Mutating a nanobody against an HTH merR-type protein

The target is an HTH merR-type domain-containing protein from Actinomycetota.

Target sequence: MAASRQVDLLEPIDLAEHLGKVELYLGQVCQIAGISKMQLDYWTNKAQIPTKGRKQRIYDIDALETVMLIKQAKDKGLNLGAAIDAARRFREQGPTAPRPEESV

Starting nanobody: QLQLVESGGGLVQAGGSMRLSCAASGFVFIPYMGWHRQAPGKQRELVAKIVLLIIYYDDSVKGRFTISRDNTKNTVYLQMNSLKVEDTAVYYCAALAYARGRFSLYWGQGTQVTVSS

Here is the predicted structure of the unmutated complex.
């Protein structure tokens, strides 16, 4: 089978679908967010971020988004309470939908 | 509004070095950032990417190019060393942002890299 025909047997993998299912331990989240383990534990408890795991917390993609939102708000000068509130409000908003085109 | 802006391109002699930057504005969480390139008459190809904590390089650039990310600036970099004429292309930043349960793919405008022999 020619190399070009072998490539034709493959279909693009939907990275977004697979990335959306990732689960991370606390240390990996700390590395991604650039915060300490003590900060992440404190934020998780104070913001009541949903996690899994009995001995180590496991963060899904939505929990990671929340951590990143809190970090962004903190970097912009909000105290932790205000940062948590801002992250919740952001996540509760839908994306700004494009104005629907009227049907003809 | 999400924007990716590439910078740092230009003309460089073969064997030289160049650093590209891609600044993200309006993004909160970007689990994927990467660099692609398109040479004249060729299809756009992946050069390097960071997916969360995982870094990937195309075989043609391994050992010569380094991708890195600055958490404080929402900026990704491509350090290109030992440049070859074959690296001549328009380099595009790509990002897969995640917000409120949705991934969205964004591309920069591109920056020209020209490697002279």
């Amino acid at each position: 089978m020619a190399a070009s025909r072998q490539v034709d047997l493959l279909e693009p993998i939907d990275l977004a679908e697979h990335l959306g299912k990732v689960e991370l331990y606390l240390g990996q989240v700390c590395q991604i967010a650039g915060i300490s383990k003590m900060q992440l534990d404190y934020w998780t408890n104070k913001a009541q971020i949903p996690t899994k795991g009995r001995k180590q917390r496991i963060y899904d993609i939505d929990a990671l988004e929340t951590v990143m939102l809190i970090k962004q708000a903190k970097d912009k000068g909000l105290n932790l309470g205000a940062a948590i509130d801002a992250a919740r409000r952001f996540r509760e908003q839908g994306p700004t939908a494009p104005r629907p085109e009227e049907s003809v | 509004q999400l924007q990716l802006v590439e910078s740092g391109g230009g003309l460089v002699q073969a064997g030289g070095s160049m650093r590209l930057s891609c600044a993200a504005s309006g993004f909160v969480f970007i689990p994927y950032m990467g660099w692609h390139r398109q040479a004249p008459g060729k299809q756009r190809e992946l050069v390097a990417k960071i997916v969360l904590l995982i870094i990937y390089y195309d075989d043609s650039v391994k050992g010569r190019f380094t991708i890195s990310r600055d958490n404080t600036k929402n900026t990704v970099y491509l350090q290109m060393n030992s440049l070859k004429v074959e690296d001549t292309a328009v380099y595009y930043c790509a990002a897969l942002a995640y917000a409120r349960g949705r991934f969205s793919l964004y591309w920069g405008q591109g920056t020209q890299v020209t490697v002279s022999s």

All structures and outcomes are computed rather than measured, with effects on binding inferred from modelled complexes.

1. F29K puts a lysine in the binder's CDR1, where Phe29 lies against target Ile61, Leu64, Glu65 and Met68. The mutant ranks far lower than the starting design, which remains the parent sequence. No reliable pose is predicted. Despite the nearby glutamate, this helical patch is mostly hydrophobic, so burying a charge there is probably costly.

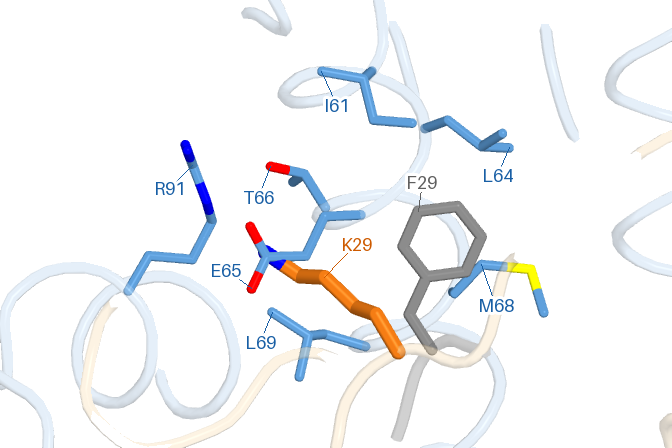
F29K laid onto the parent's pose near target Ile61, Leu64, Glu65 and Met68, with the old side chain gray, the new one orange and target residues blue. Dashes in these pictures mark polar contacts in a single prediction; the discussion ignores those that don't recur across predictions.

2. V28L lengthens a CDR1 valine that touches target Leu69, Gln72 and Phe90. This ranks far lower than the parent sequence, and the binder cannot be placed with confidence. Leucine keeps the hydrophobic character, so its extra reach or different branching is the likelier problem.

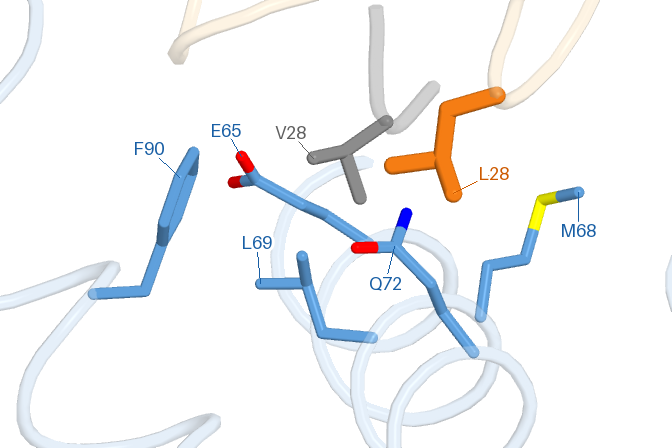
V28L beside target Leu69, Gln72 and Phe90.

3. F29W enlarges the binder's ring that rests on target Ile61, Leu64, Glu65 and Met68. The result is a much lower rank, with no dependable pose. The indole may be too bulky for the space along this helix.

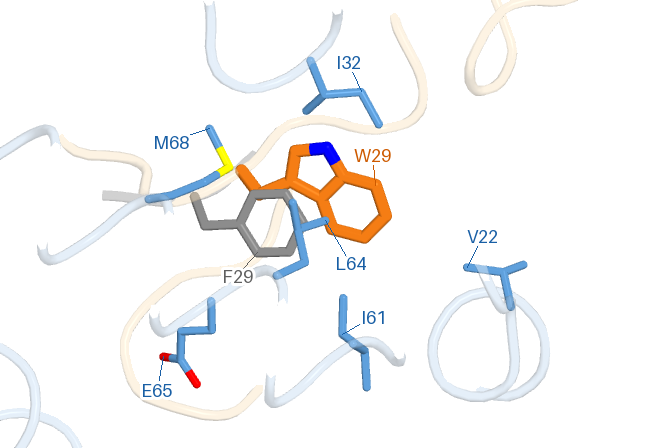
F29W with target Ile61, Leu64, Glu65 and Met68.

4. L52V and F103I come together. In CDR2, Leu52 contacts target Leu19, Val22 and Ile32, while Phe103 in CDR3 covers target Ala16, Leu19, Gly20 and Ile61. The pair ranks far lower, and its placement is uncertain. Smaller, beta-branched side chains could leave gaps around target Leu19, though neither mutation can be blamed individually.

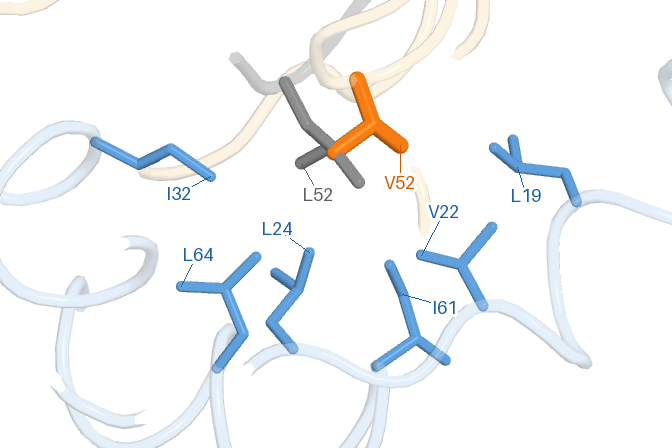
L52V among target Leu19, Val22 and Ile32.

5. V51A trims a CDR2 valine that leans on target Leu19. The mutant ranks much lower than the parent sequence. The binder adopts a different pose, with its Ala51 against target Phe90. The valine may therefore help hold the original orientation.

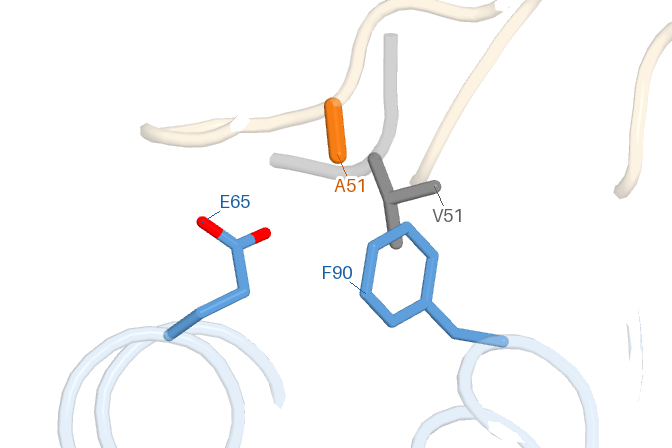
V51A near target Glu65 and Phe90, with the parent binder laid onto the mutant's pose.

6. L53V shortens the CDR2 residue that meets target Gln28, Gln31 and Ile32. Its rank is far lower, and no convincing complex emerges. Valine branches closer to the backbone and perhaps cannot reach the helical surface that leucine covers.

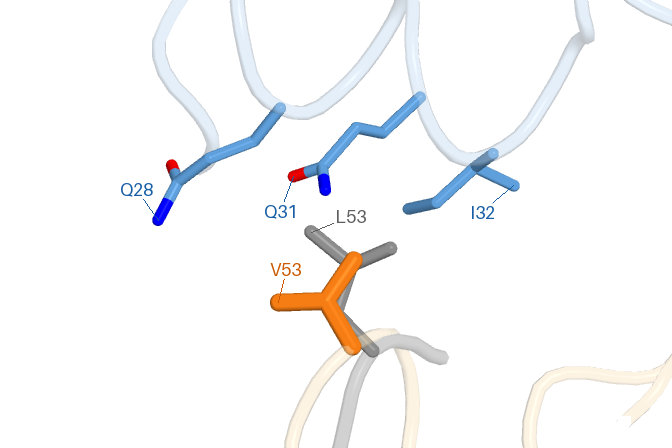
L53V facing target Gln28, Gln31 and Ile32.

7. L96Y and F103L both alter CDR3, where Leu96 touches target Ala16 and Phe103 lies over target Ala16, Leu19, Gly20 and Ile61. Together they rank far lower, without a trustworthy pose. Alanine and glycine let a partner approach a helix closely, so tyrosine might crowd this surface, or leucine might cover it less well than a flat ring.

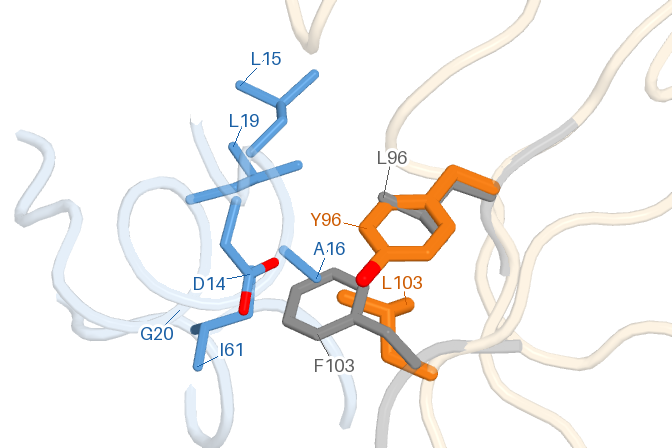
L96Y and F103L laid onto the parent's pose, by target Ala16, Leu19, Gly20 and Ile61.

8. P31E and Y32F change neighbours in CDR1, where Pro31 sits on target Leu19 and Tyr32 on target Leu15. This mutant ranks much lower, and its binding mode is unresolved. Possible causes include a charge beside a hydrophobic patch, the loss of proline's rigidity and the missing tyrosine hydroxyl, which this pairing cannot separate.

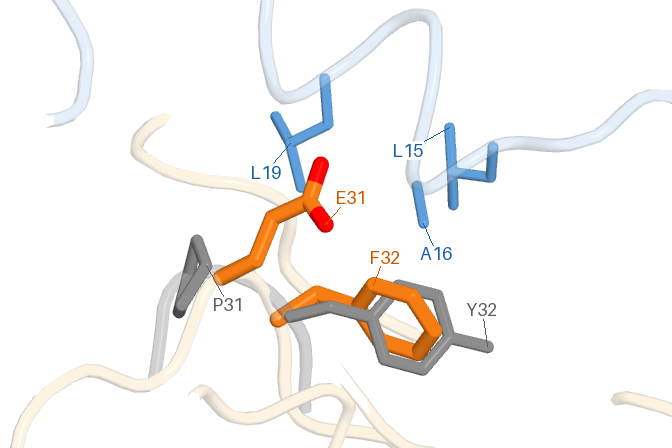
P31E and Y32F laid onto the parent's pose, next to target Leu15, Ala16 and Leu19.

9. L53F is combined with Y98H. Binder Leu53 contacts target Gln28, Gln31 and Ile32, while Tyr98 in CDR3 nestles against target Ile61, Asp62 and Glu65 and hydrogen bonds to that aspartate. The combination ranks far lower, with no reliable pose to inspect. Phenylalanine may fit poorly, or the shorter histidine may fail to reproduce the tyrosine's contacts.

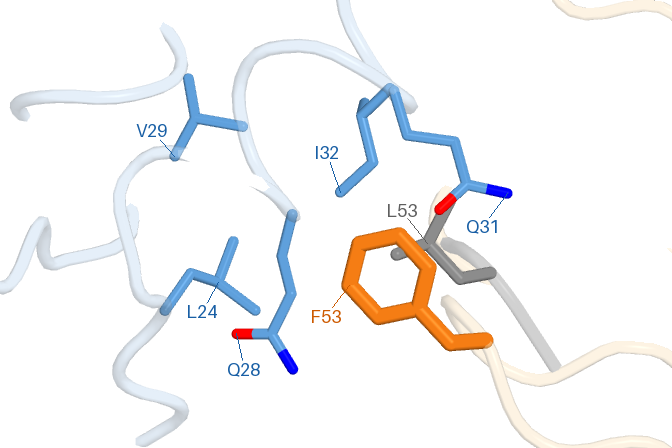
L53F alongside target Gln28, Gln31 and Ile32.

10. Y98F and R100K are conservative CDR3 mutations. Binder Tyr98 hydrogen bonds to target Asp62. Binder Arg100 lies along target Phe90, Arg91 and Gln93 through Pro95, bonding to the backbone of Phe90, Gln93 and Gly94, and through its own backbone to target Glu65. The mutant ranks far lower and cannot be confidently positioned. Losing the hydroxyl, the guanidinium group or both plausibly costs hydrogen bonds, even though the charge is preserved.

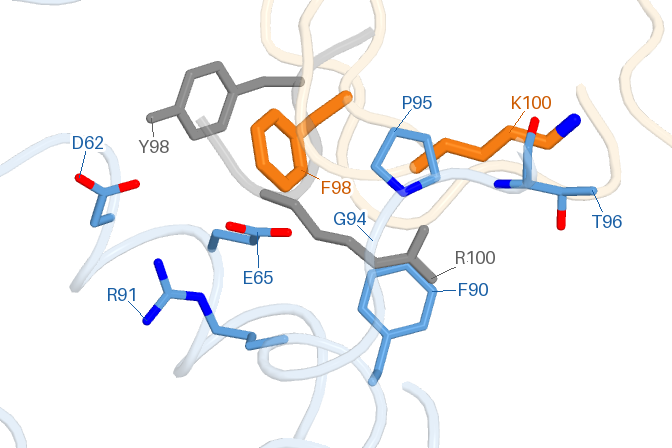
Y98F and R100K laid onto the parent's pose, with target Asp62, Glu65, Phe90 and Gly94.

11. V28P and A99S change CDR1 and CDR3 together. Binder Val28 touches target Leu69, Gln72 and Phe90, and binder Ala99 also meets Phe90. This mutant ranks higher and becomes the parent sequence, carrying both mutations forward. Pro28 keeps the contact with target Leu69, while Ser99 only grazes target Glu65 and Phe90. Elsewhere, binder Leu105 picks up target Pro12, and binder Arg100 loses its bond to the backbone of target Gln93. A compact proline may steady CDR1, and serine may suit the nearby glutamate, but their contributions are not separated.

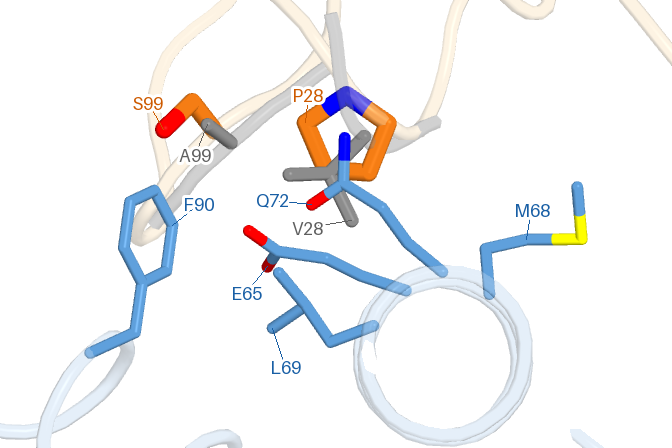
V28P and A99S near target Glu65, Leu69, Gln72 and Phe90.

12. F29L replaces the CDR1 ring lying on target Ile61, Leu64, Glu65 and Met68 with a smaller aliphatic group. It ranks higher than the parent sequence and is kept alongside V28P and A99S. Binder Leu29 touches the same residues, and binder Ser99 gains a hydrogen bond to target Glu65. Taken with the lysine and tryptophan results, this suggests a site for a modestly sized hydrophobe, which may let CDR3 settle better beside it.

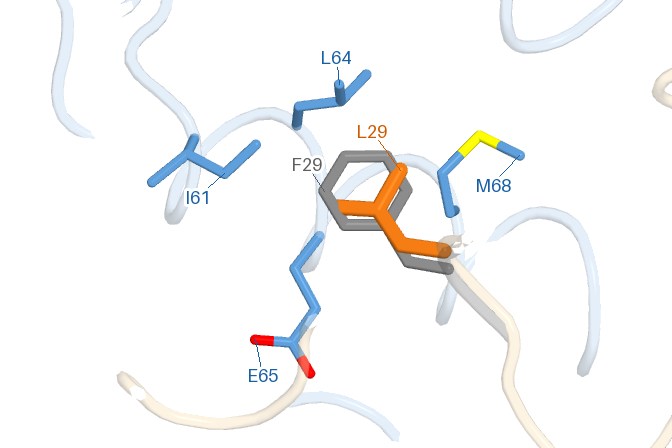
F29L against target Ile61, Leu64, Glu65 and Met68.

13. R100Y puts an aromatic ring in CDR3. In the current parent sequence, Arg100 runs along target Phe90, Arg91, Gln93 and Gly94, hydrogen bonding to Gln93, to the Phe90 backbone and, through its own backbone, to target Glu65. The mutant ranks far lower. The pose shifts, and Tyr100 rests on target Phe90, Gly94 and Pro95 without those bonds. Packing alone apparently cannot replace arginine's polar contacts where this helix gives way to a loop.

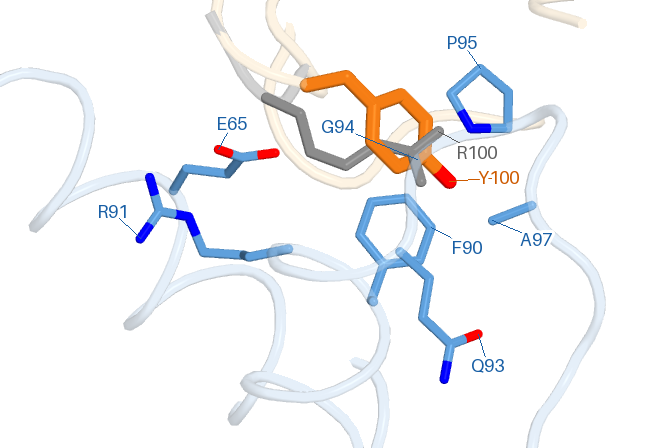
R100Y with target Glu65, Phe90, Gln93, Gly94 and Pro95.

14. R100K is paired with L105W in CDR3. Binder Arg100 bonds to target Glu65, Phe90 and Gln93, and binder Leu105 sits against target Pro12 and Ile13. A much lower rank follows. Lys100 keeps the backbone bond to target Glu65 and bonds to the backbone of target Gln93, but loses Phe90. Trp105 merely brushes target Asp14, Leu15 and Ala16. Binder Leu29, Tyr32 and Leu52 also lose touch with target Met68, Pro12 and Leu19, respectively. Either mutation could be behind this wider loosening.

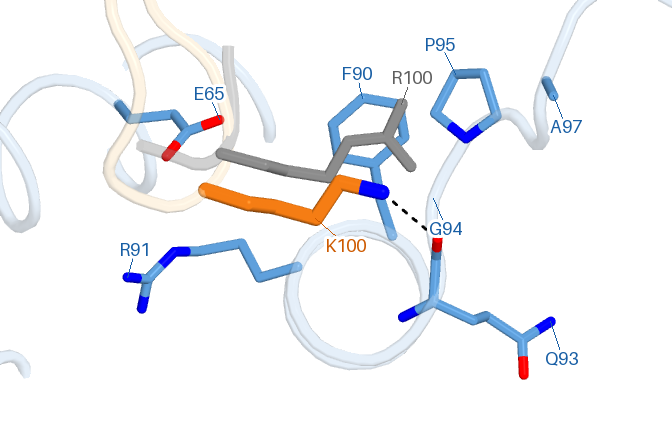
R100K beside target Glu65, Phe90, Arg91, Gln93 and Gly94.

15. I54K changes a CDR2 residue with no consistent target contact, while S99A restores alanine where the binder's serine hydrogen bonds to target Glu65. Compared with the parent sequence, this ranks far lower. Lys54 finds no steady partner, and Ala99 only skims the glutamate. The pose shifts, separating binder Leu29, Tyr32 and Val51 from target Ile61, Pro12 and Leu19, respectively. The lost hydrogen bond is a plausible cause, but an indirect effect of the lysine cannot be excluded.

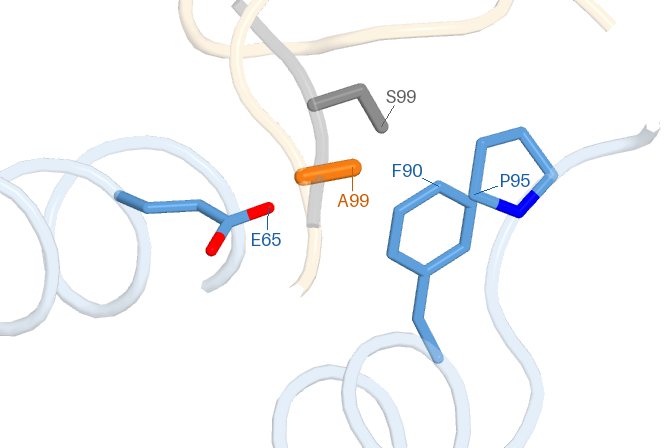
S99A near target Glu65, Phe90 and Pro95.

16. L105D introduces an acid where the CDR3 leucine contacts target Pro12 and Ile13. The mutant ranks much lower and yields no credible pose. These nonpolar side chains probably offer a carboxylate nothing in return for the water it would shed.

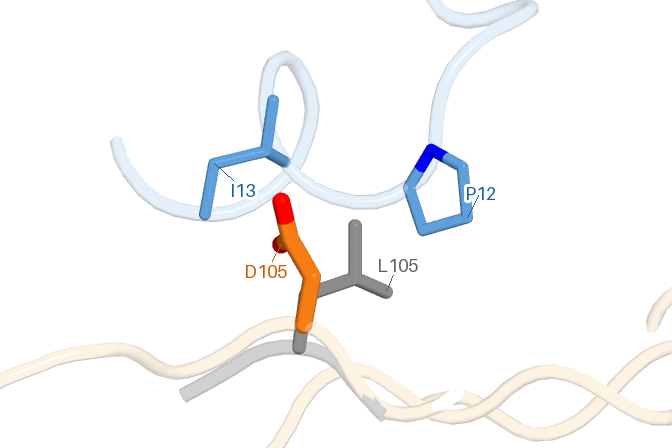
L105D laid onto the parent's pose, beside target Pro12 and Ile13.

17. L105F swaps the same binder leucine, resting on target Pro12 and Ile13, for a larger hydrophobe. It ranks far lower, leaving the parent sequence unchanged. Phe105 makes no lasting target contact, and binder Tyr32 loses target Pro12. Shape seems to matter here as well as hydrophobicity, which also fits the faint contacts made by tryptophan.

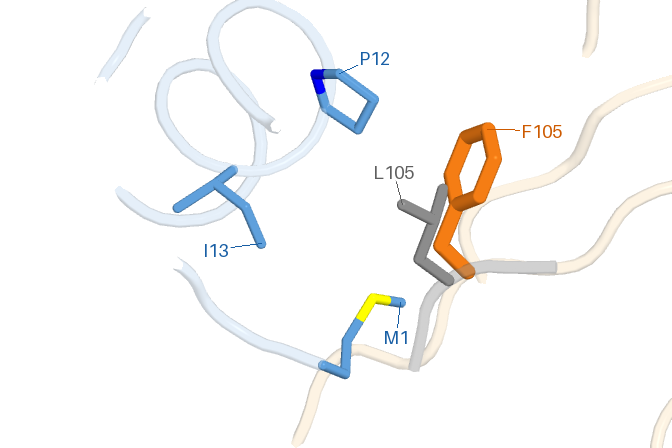
L105F with target Met1, Pro12 and Ile13.

The best design overall is mutant 12, which carries V28P, F29L and A99S. It ranks far higher than the starting nanobody, and its interface is predicted with confidence.

Final nanobody: QLQLVESGGGLVQAGGSMRLSCAASGFPLIPYMGWHRQAPGKQRELVAKIVLLIIYYDDSVKGRFTISRDNTKNTVYLQMNSLKVEDTAVYYCAALAYSRGRFSLYWGQGTQVTVSS

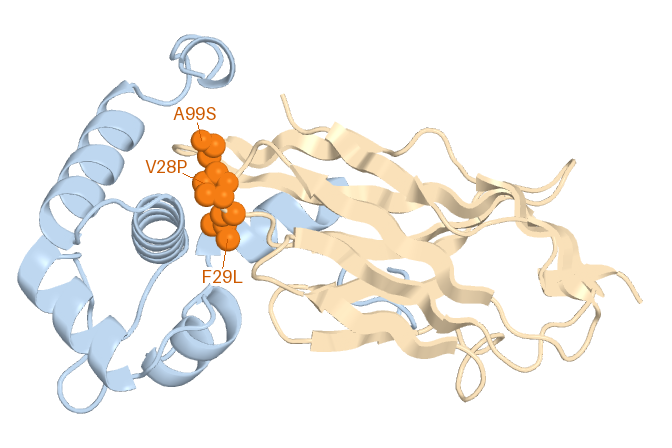
The whole final complex, with the target pale blue, the binder pale orange and the side chains that differ from the start as orange spheres.

Against this target, the predictions favor closely fitted hydrophobic side chains on the helical surfaces. In CDR1, that means a compact Pro28 on target Met68 and Leu69, and a medium-sized Leu29 on target Ile61, Leu64, Glu65 and Met68. Binder Pro31, Val51, Leu52 and Phe103 gather around target Leu19, while binder Leu53 reaches target Gln28, Gln31 and Ile32, and binder Leu96 meets target Ala16. Target Pro12 is covered by the binder's Tyr32, Leu105 and framework His36, with leucine preferred at 105 over either an acid or a ring.

The favored polar contacts come mainly from CDR3: Tyr98 bonds to target Asp62, Ser99 to target Glu65, and Arg100 to target Glu65, Gln93 and the Phe90 backbone. The binder's framework Asn71, never mutated here, also bonds to the backbone of target Ile32. Preferences at binder positions 31, 32, 52, 96, 98, 99 and 103, and for proline at 28, are less certain because they rest on paired mutations.

In the binder, the predictions argue against lysine at 29 or aspartate at 105, extra bulk at 28, 29 or 105, shorter side chains at 51 or 53, and giving up the hydrogen-bonding groups of CDR3.